Fitting a Minibinder to a Bacterial Carbonic Anhydrase

An aspartate lies between a leucine and an isoleucine on one helical face of a bacterial carbonic anhydrase, putting a negative charge amid oily side chains. Our 84-residue minibinder is modelled with its β-strands across this face. Every structure here is a prediction, and every outcome is computed from those predictions, not measured.

Target sequence: MDKNNQDQIQAVINKLQKGNQDFVTTEKNNGDVSQMVRIKNVQAGQKPDAVVVTCSDSRVPPEHIFSAGIGELFVIRTAGNVIGDFELGSIEYAVGHLGTSLVLVMGHNHCGAVASAMEGHGHGYIKAILEEIQPAIAGEENVGKCENLNIDNSIKRILQSETINRLIREGTVKVLGAKYNLESGTVEFFG

Starting binder: MKKKLEVYKGGEFIDVEPQDVDGLKSYIKVLKKFVPPDYKLVASKLMPDKDDPDIIWESGIFKNKDGEQQSLLLVVSDDDDDDN

Predicted complex (target, then binder):
Amino acid sequence: MDKNNQDQIQAVINKLQKGNQDFVTTEKNNGDVSQMVRIKNVQAGQKPDAVVVTCSDSRVPPEHIFSAGIGELFVIRTAGNVIGDFELGSIEYAVGHLGTSLVLVMGHNHCGAVASAMEGHGHGYIKAILEEIQPAIAGEENVGKCENLNIDNSIKRILQSETINRLIREGTVKVLGAKYNLESGTVEFFG
Amino acid sequence: MKKKLEVYKGGEFIDVEPQDVDGLKSYIKVLKKFVPPDYKLVASKLMPDKDDPDIIWESGIFKNKDGEQQSLLLVVSDDDDDDN
């Protein structure tokens, strides 16, 4: 039972890594968007391979980055890839109701929200995003390290869910961090 | 006073034997035990839990000479189990 779950999770990770390699080498999304796939997803319901939590940055389109077709990813995006109650509820829905076994928290370099949190500038509802990031990066002055600490903060928020925590301990779900490089197009999966 | 320690690495929780960690300002030495010897700490942050002041989180980000990263989280809490 647990071995089968681990093999399935590893197969999803390998598929995402291969999809990212294809994105980098072909400079296209070769994911299947055909009418046949759309009809199949309606008939069977959605069964995404992974939840991808990432930044709303227009340069970070997860389906393109992973060469994913329709129905393959459950995508959640916020500025700075932060996780609040709605994002956490969406993750719980995917892992609990849809049976999705991998949650990938993917940050990126040149993250505007992280840079703004380091500078302390924010007005209106942007402040809520910066206040989520700022405690996790306080005292760190290197932007790349801050980007990585912010990814860990979002993983921490996921681990605070009792539902998700239980699924992780059962071996049903993994939550991994990753970082997308805007220049190279590559995704580094953290170990 | 022993604390309950849990390490999150590679998508999994690893329970650590409860330890007396009085006087420590950082728990990175615990996290270092779970990375290969050639990985060095490049960033860390210790934060109290937002909702439970008895819970402490510490993030440790480690890289080897090739730039490969391992990211670990430690959860430190009071050990309420009395097996004494």

The aspartate is the target's D152, which hydrogen-bonds to the binder's S59 and S71. Nearby, binder residues Y8, F13, W57 and L73 cover a hydrophobic patch formed by the target's I155, L159 and I168, and binder E6 pairs with target R169. Each step makes two binder mutations and is compared with the working design, the best so far.

Step 1 makes K45R and L73Q, and ranks far worse. No reliable complex emerges. In the binder's third strand, K45 rests on target A136 and hydrogen-bonds to the backbone of A138; in the fifth, L73 meets target I155. Arginine is bulkier than lysine, and polar glutamine may suit I155 poorly.

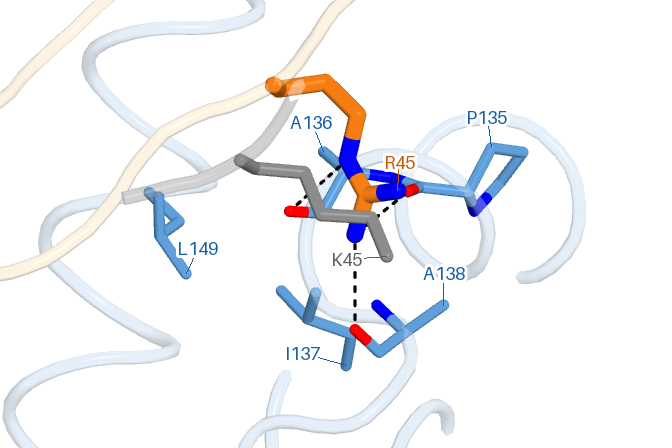
K45R near target A136 and A138, with the old side chain gray, the new one orange and target residues blue. Each close-up shows one of several predicted models, with close polar atoms joined by dashes; a bond that most other predictions lack is treated as absent in the text.

Step 2, Y8M with G10T, ranks far worse, leaving the binder's placement uncertain. Y8, in the first strand, covers target I155, L159 and I168 and hydrogen-bonds to the V175 backbone. Methionine has neither ring nor hydroxyl for these jobs. Threonine may also strain the loop where G10 grazes the target.

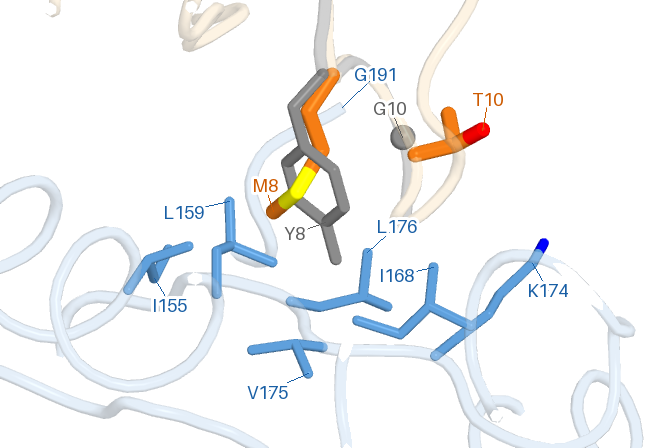
Y8M and G10T, overlaid on the earlier pose, near target I155, L159, I168 and V175.

In step 3, G67Y and Q70T give a far worse ranking and no dependable pose. The original fifth-strand residues only brush target E188 and G191, respectively, so their contacts do not explain the result.

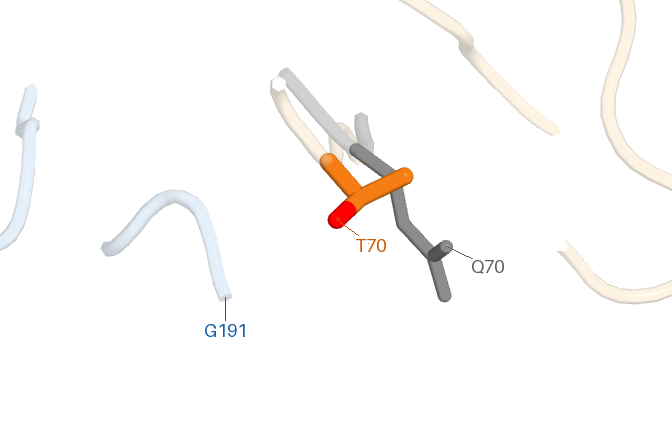
Q70T beside target G191.

Step 4 pairs M47T with G67H and ranks far worse, without a convincing complex. Third-strand M47 lies against target P135, A136 and K156, which short, branched threonine may not reach. Histidine also adds bulk where glycine had none.

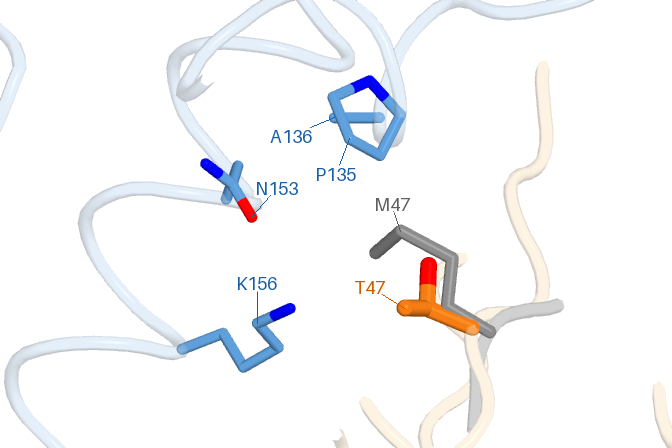
M47T, overlaid on the earlier pose, near target P135, A136 and K156.

With D49G and L73K, step 5 ranks far worse, and the docking is unresolved. Glycine removes the loop side chain that hydrogen-bonds to target Q160. Lysine would put a charge beside I155, a plausible cost in so oily a spot.

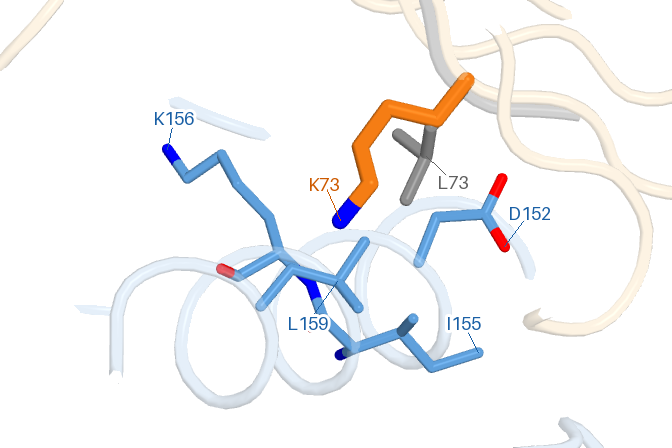
L73K, overlaid on the earlier pose, near target I155, K156 and L159.

Step 6 tries E12K and I61V, which rank far worse and yield no trustworthy pose. Second-strand E12 lightly touches target Q6 and K174, and a lysine could repel the latter. Valine shortens the fourth-strand side chain that fits against target N148 and L149.

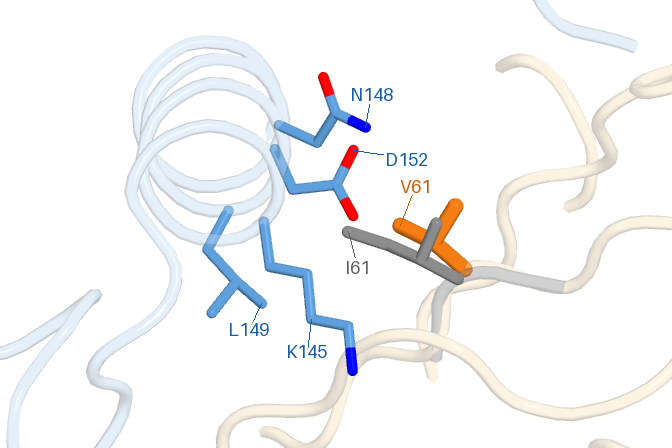
I61V, overlaid on the earlier pose, near target N148 and L149.

A43T and Q69E, in step 7, rank far worse, with no settled placement. Little A43 nestles against target K145 and L149, where threonine may crowd. Q69 hydrogen-bonds to target N148, rests on F190 and makes backbone-mediated bonds to E188 and G191. Glutamate brings a negative charge near E188, possibly an unwelcome one.

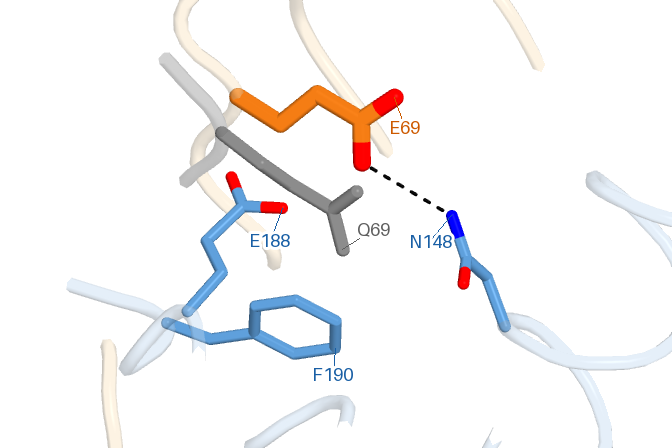
Q69E near target N148, E188 and F190.

Step 8 combines K45Q and S71N and ranks far worse; the predicted arrangement is unreliable. K45 meets target A136 and A138, while fifth-strand S71 bonds to D152 and touches F190. Both new amides can still donate hydrogen bonds, so the old contacts offer no clear explanation.

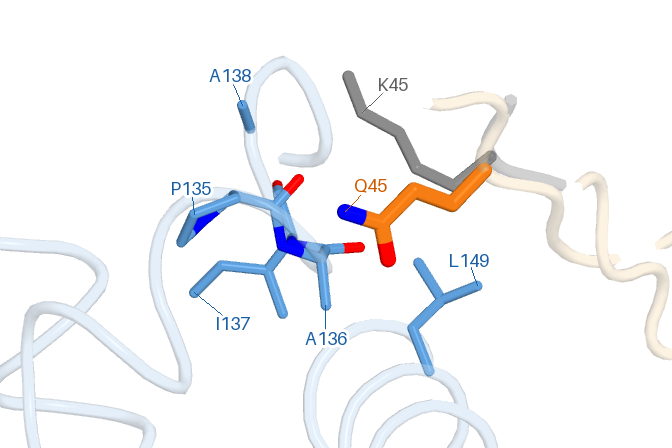
K45Q, overlaid on the earlier pose, near target A136 and A138.

For step 9, M47F with Q70W, the ranking is far worse and the pose doubtful. A rigid ring may follow target P135, A136 and K156 less well than flexible methionine does. Tryptophan adds considerable bulk at the slight contact with G191.

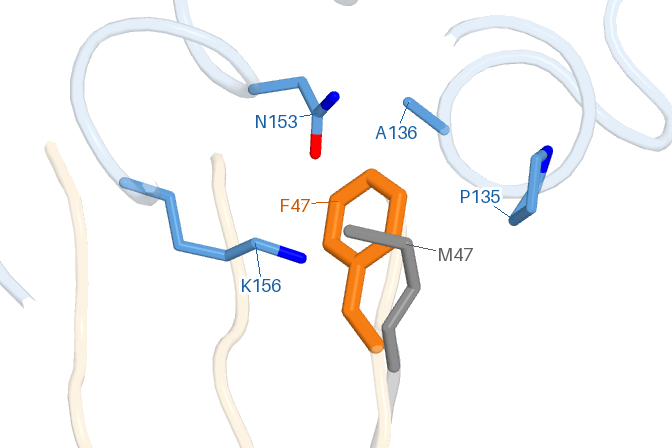
M47F, overlaid on the earlier pose, near target P135, A136 and K156.

Step 10 makes K45Q and L73A and ranks far worse, again without a credible complex. Glutamine removes the charge near target A138, and alanine probably falls short of I155. Every replacement of L73 has fared badly, though always alongside another mutation. The starting binder remains the working design.

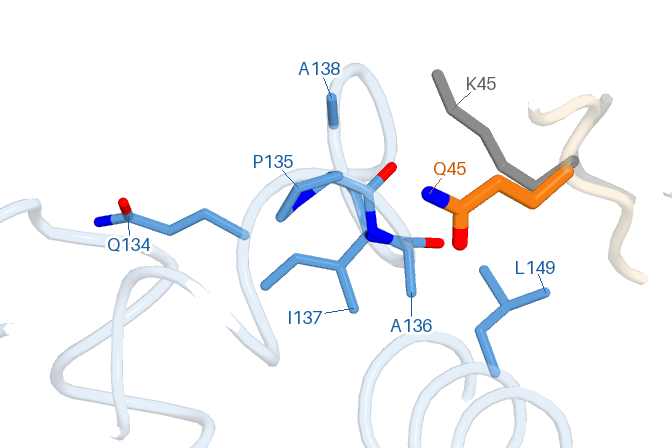
K45Q, overlaid on the earlier pose, near target P135, A136 and A138.

Step 11 introduces K50N and S71N, and ranks better. Loop residue K50 had no lasting contact, whereas N50 hydrogen-bonds to target K156 and Q160 and lies against R157. A neutral amide plausibly suits these positive neighbors better than lysine. N71 keeps serine's contacts with D152 and F190, fits against D152 and adds a backbone bond to G191.

Elsewhere, binder P48 and W57 gain hydrogen bonds to target K156 and Q160, respectively, D49 loses its bond to Q160, and M47 trades P135 for N153. Credit cannot be divided between the mutations, and both enter the working design.

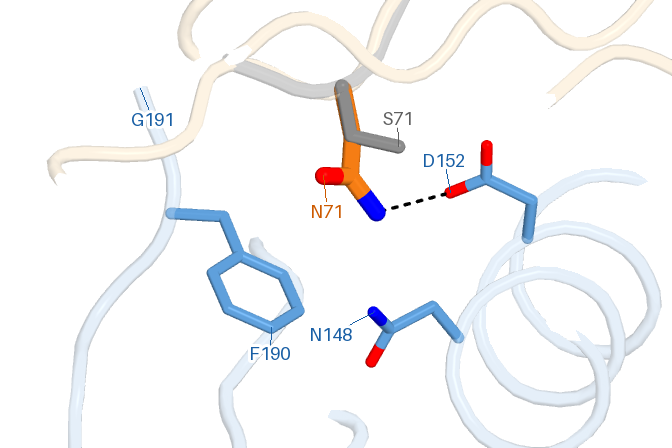
S71N near target D152, F190 and G191.

Q70R and V75I make step 12 rank better. R70 lies against target G191, as glutamine now did, and fifth-strand position 75 stays clear of the target. N71 even loses its backbone bond to G191, so the contacts leave the gain unexplained. Both mutations are kept.

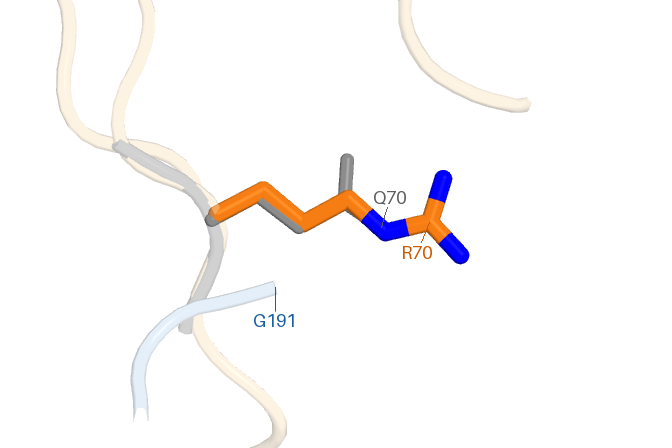
Q70R beside target G191.

Step 13, K45Q with D78P, ranks better. K45 lay against target A136, A138 and L149 and bonded to the A138 backbone. Q45 still touches A136 and L149, and its amide bonds to the backbones of both A136 and A138. Loop position 78 makes no lasting contact before or after, though proline may stiffen it. Both join the working design. Q45 and N71 ranked far worse together in step 8, so their value apparently depends on the surrounding sequence.

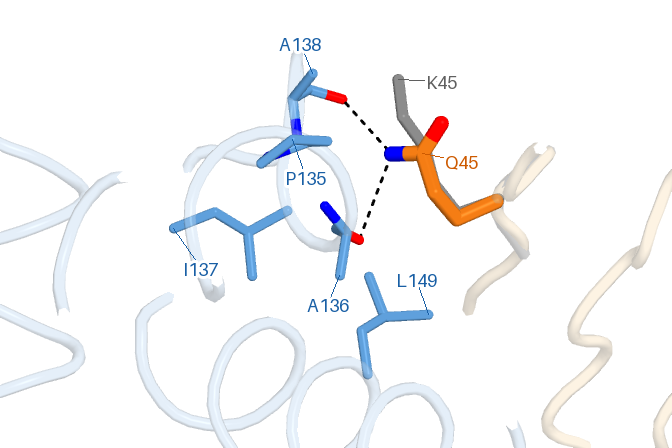
K45Q near target A136, A138 and L149.

In step 14, R70E and N71D rank far worse, and no firm pose is found. N71 hydrogen-bonds to target D152, which an aspartate would probably repel. Glutamate reverses the charge beside G191 as well.

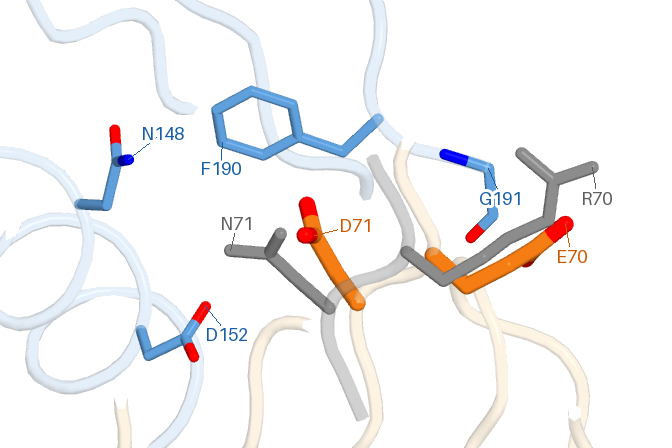
N71D and R70E, overlaid on the earlier pose, near target D152, F190 and G191.

Step 15 brings G11R and F13M, ranking far worse with an uncertain complex. G11 sits in a loop skimming target I168 and V173 through L176, where arginine may crowd or repel K174. Second-strand F13 spreads over target L159, N165, I168 and R169, a surface that slimmer methionine may cover poorly.

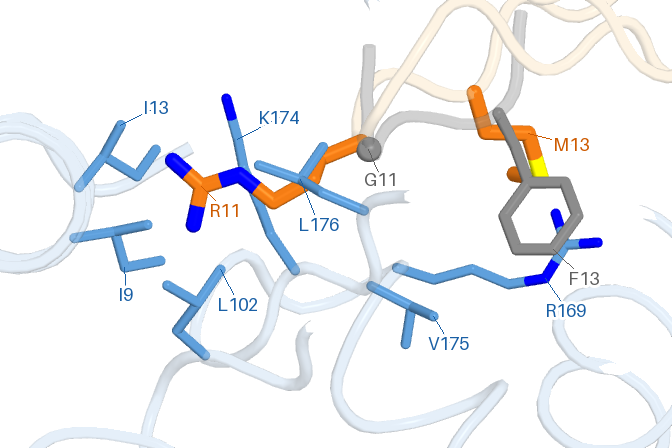
G11R and F13M, overlaid on the earlier pose, near target R169, K174, V175 and L176.

With G10T and E12W, step 16 ranks far worse and lacks a dependable pose. E12 now forms a salt bridge with target K174, which tryptophan cannot make. Threonine again replaces the flexible glycine near K174, L176 and G191.

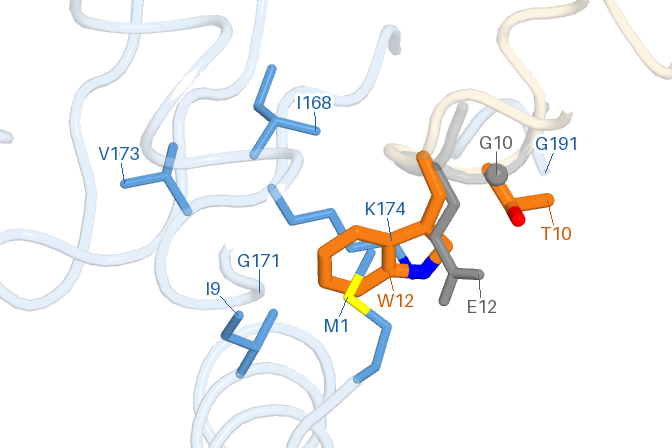
E12W and G10T near target I168, V173 and K174.

Step 17 makes Y8L and F13K, which rank far worse. Here the model shows the losses. L8 holds only target L159, giving up tyrosine's contacts with I155, I168 and V175. K13 hydrogen-bonds to N165, but abandons the ring's packing and brings its positive charge close to R169. Farther off, binder D49 leaves Q160, and N50 loses its bond to K156 and its backbone bond to Q160.

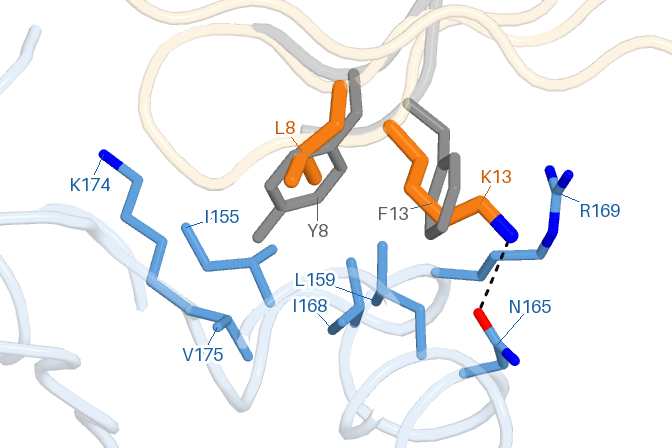
Y8L and F13K near target I155, L159, I168 and R169.

The best design is that of step 13, carrying K45Q, K50N, Q70R, S71N, V75I and D78P. It ranks far better than the start, and its interface is predicted with confidence.

Final binder: MKKKLEVYKGGEFIDVEPQDVDGLKSYIKVLKKFVPPDYKLVASQLMPDNDDPDIIWESGIFKNKDGEQRNLLLIVSPDDDDDN

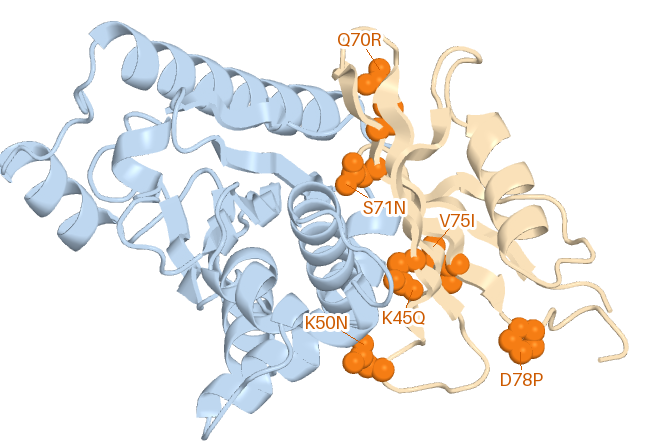
The whole final complex, with the target pale blue, the binder pale orange and the mutated side chains as orange spheres.

Because mutations came in pairs, preferences at single positions remain inferences. The predictions favor aromatic rings at binder positions 8 and 13, with W57 and L73, over the target's I155, L159 and I168 patch. They favor closely fitting A43, M47 and I61 around target L149, and acidic E6 and E12 opposite R169 and K174. Polar sites appear to want neutral hydrogen-bonding partners: binder S59 and N71 for D152, N50 for K156 and Q160, Q69 for N148 and, in this setting, Q45 for the backbone of A136 and A138. The predictions argue against facing D152 or R169 with a like charge, shrinking or charging the hydrophobic core of the interface, and adding bulk at binder glycines 10, 11 and 67.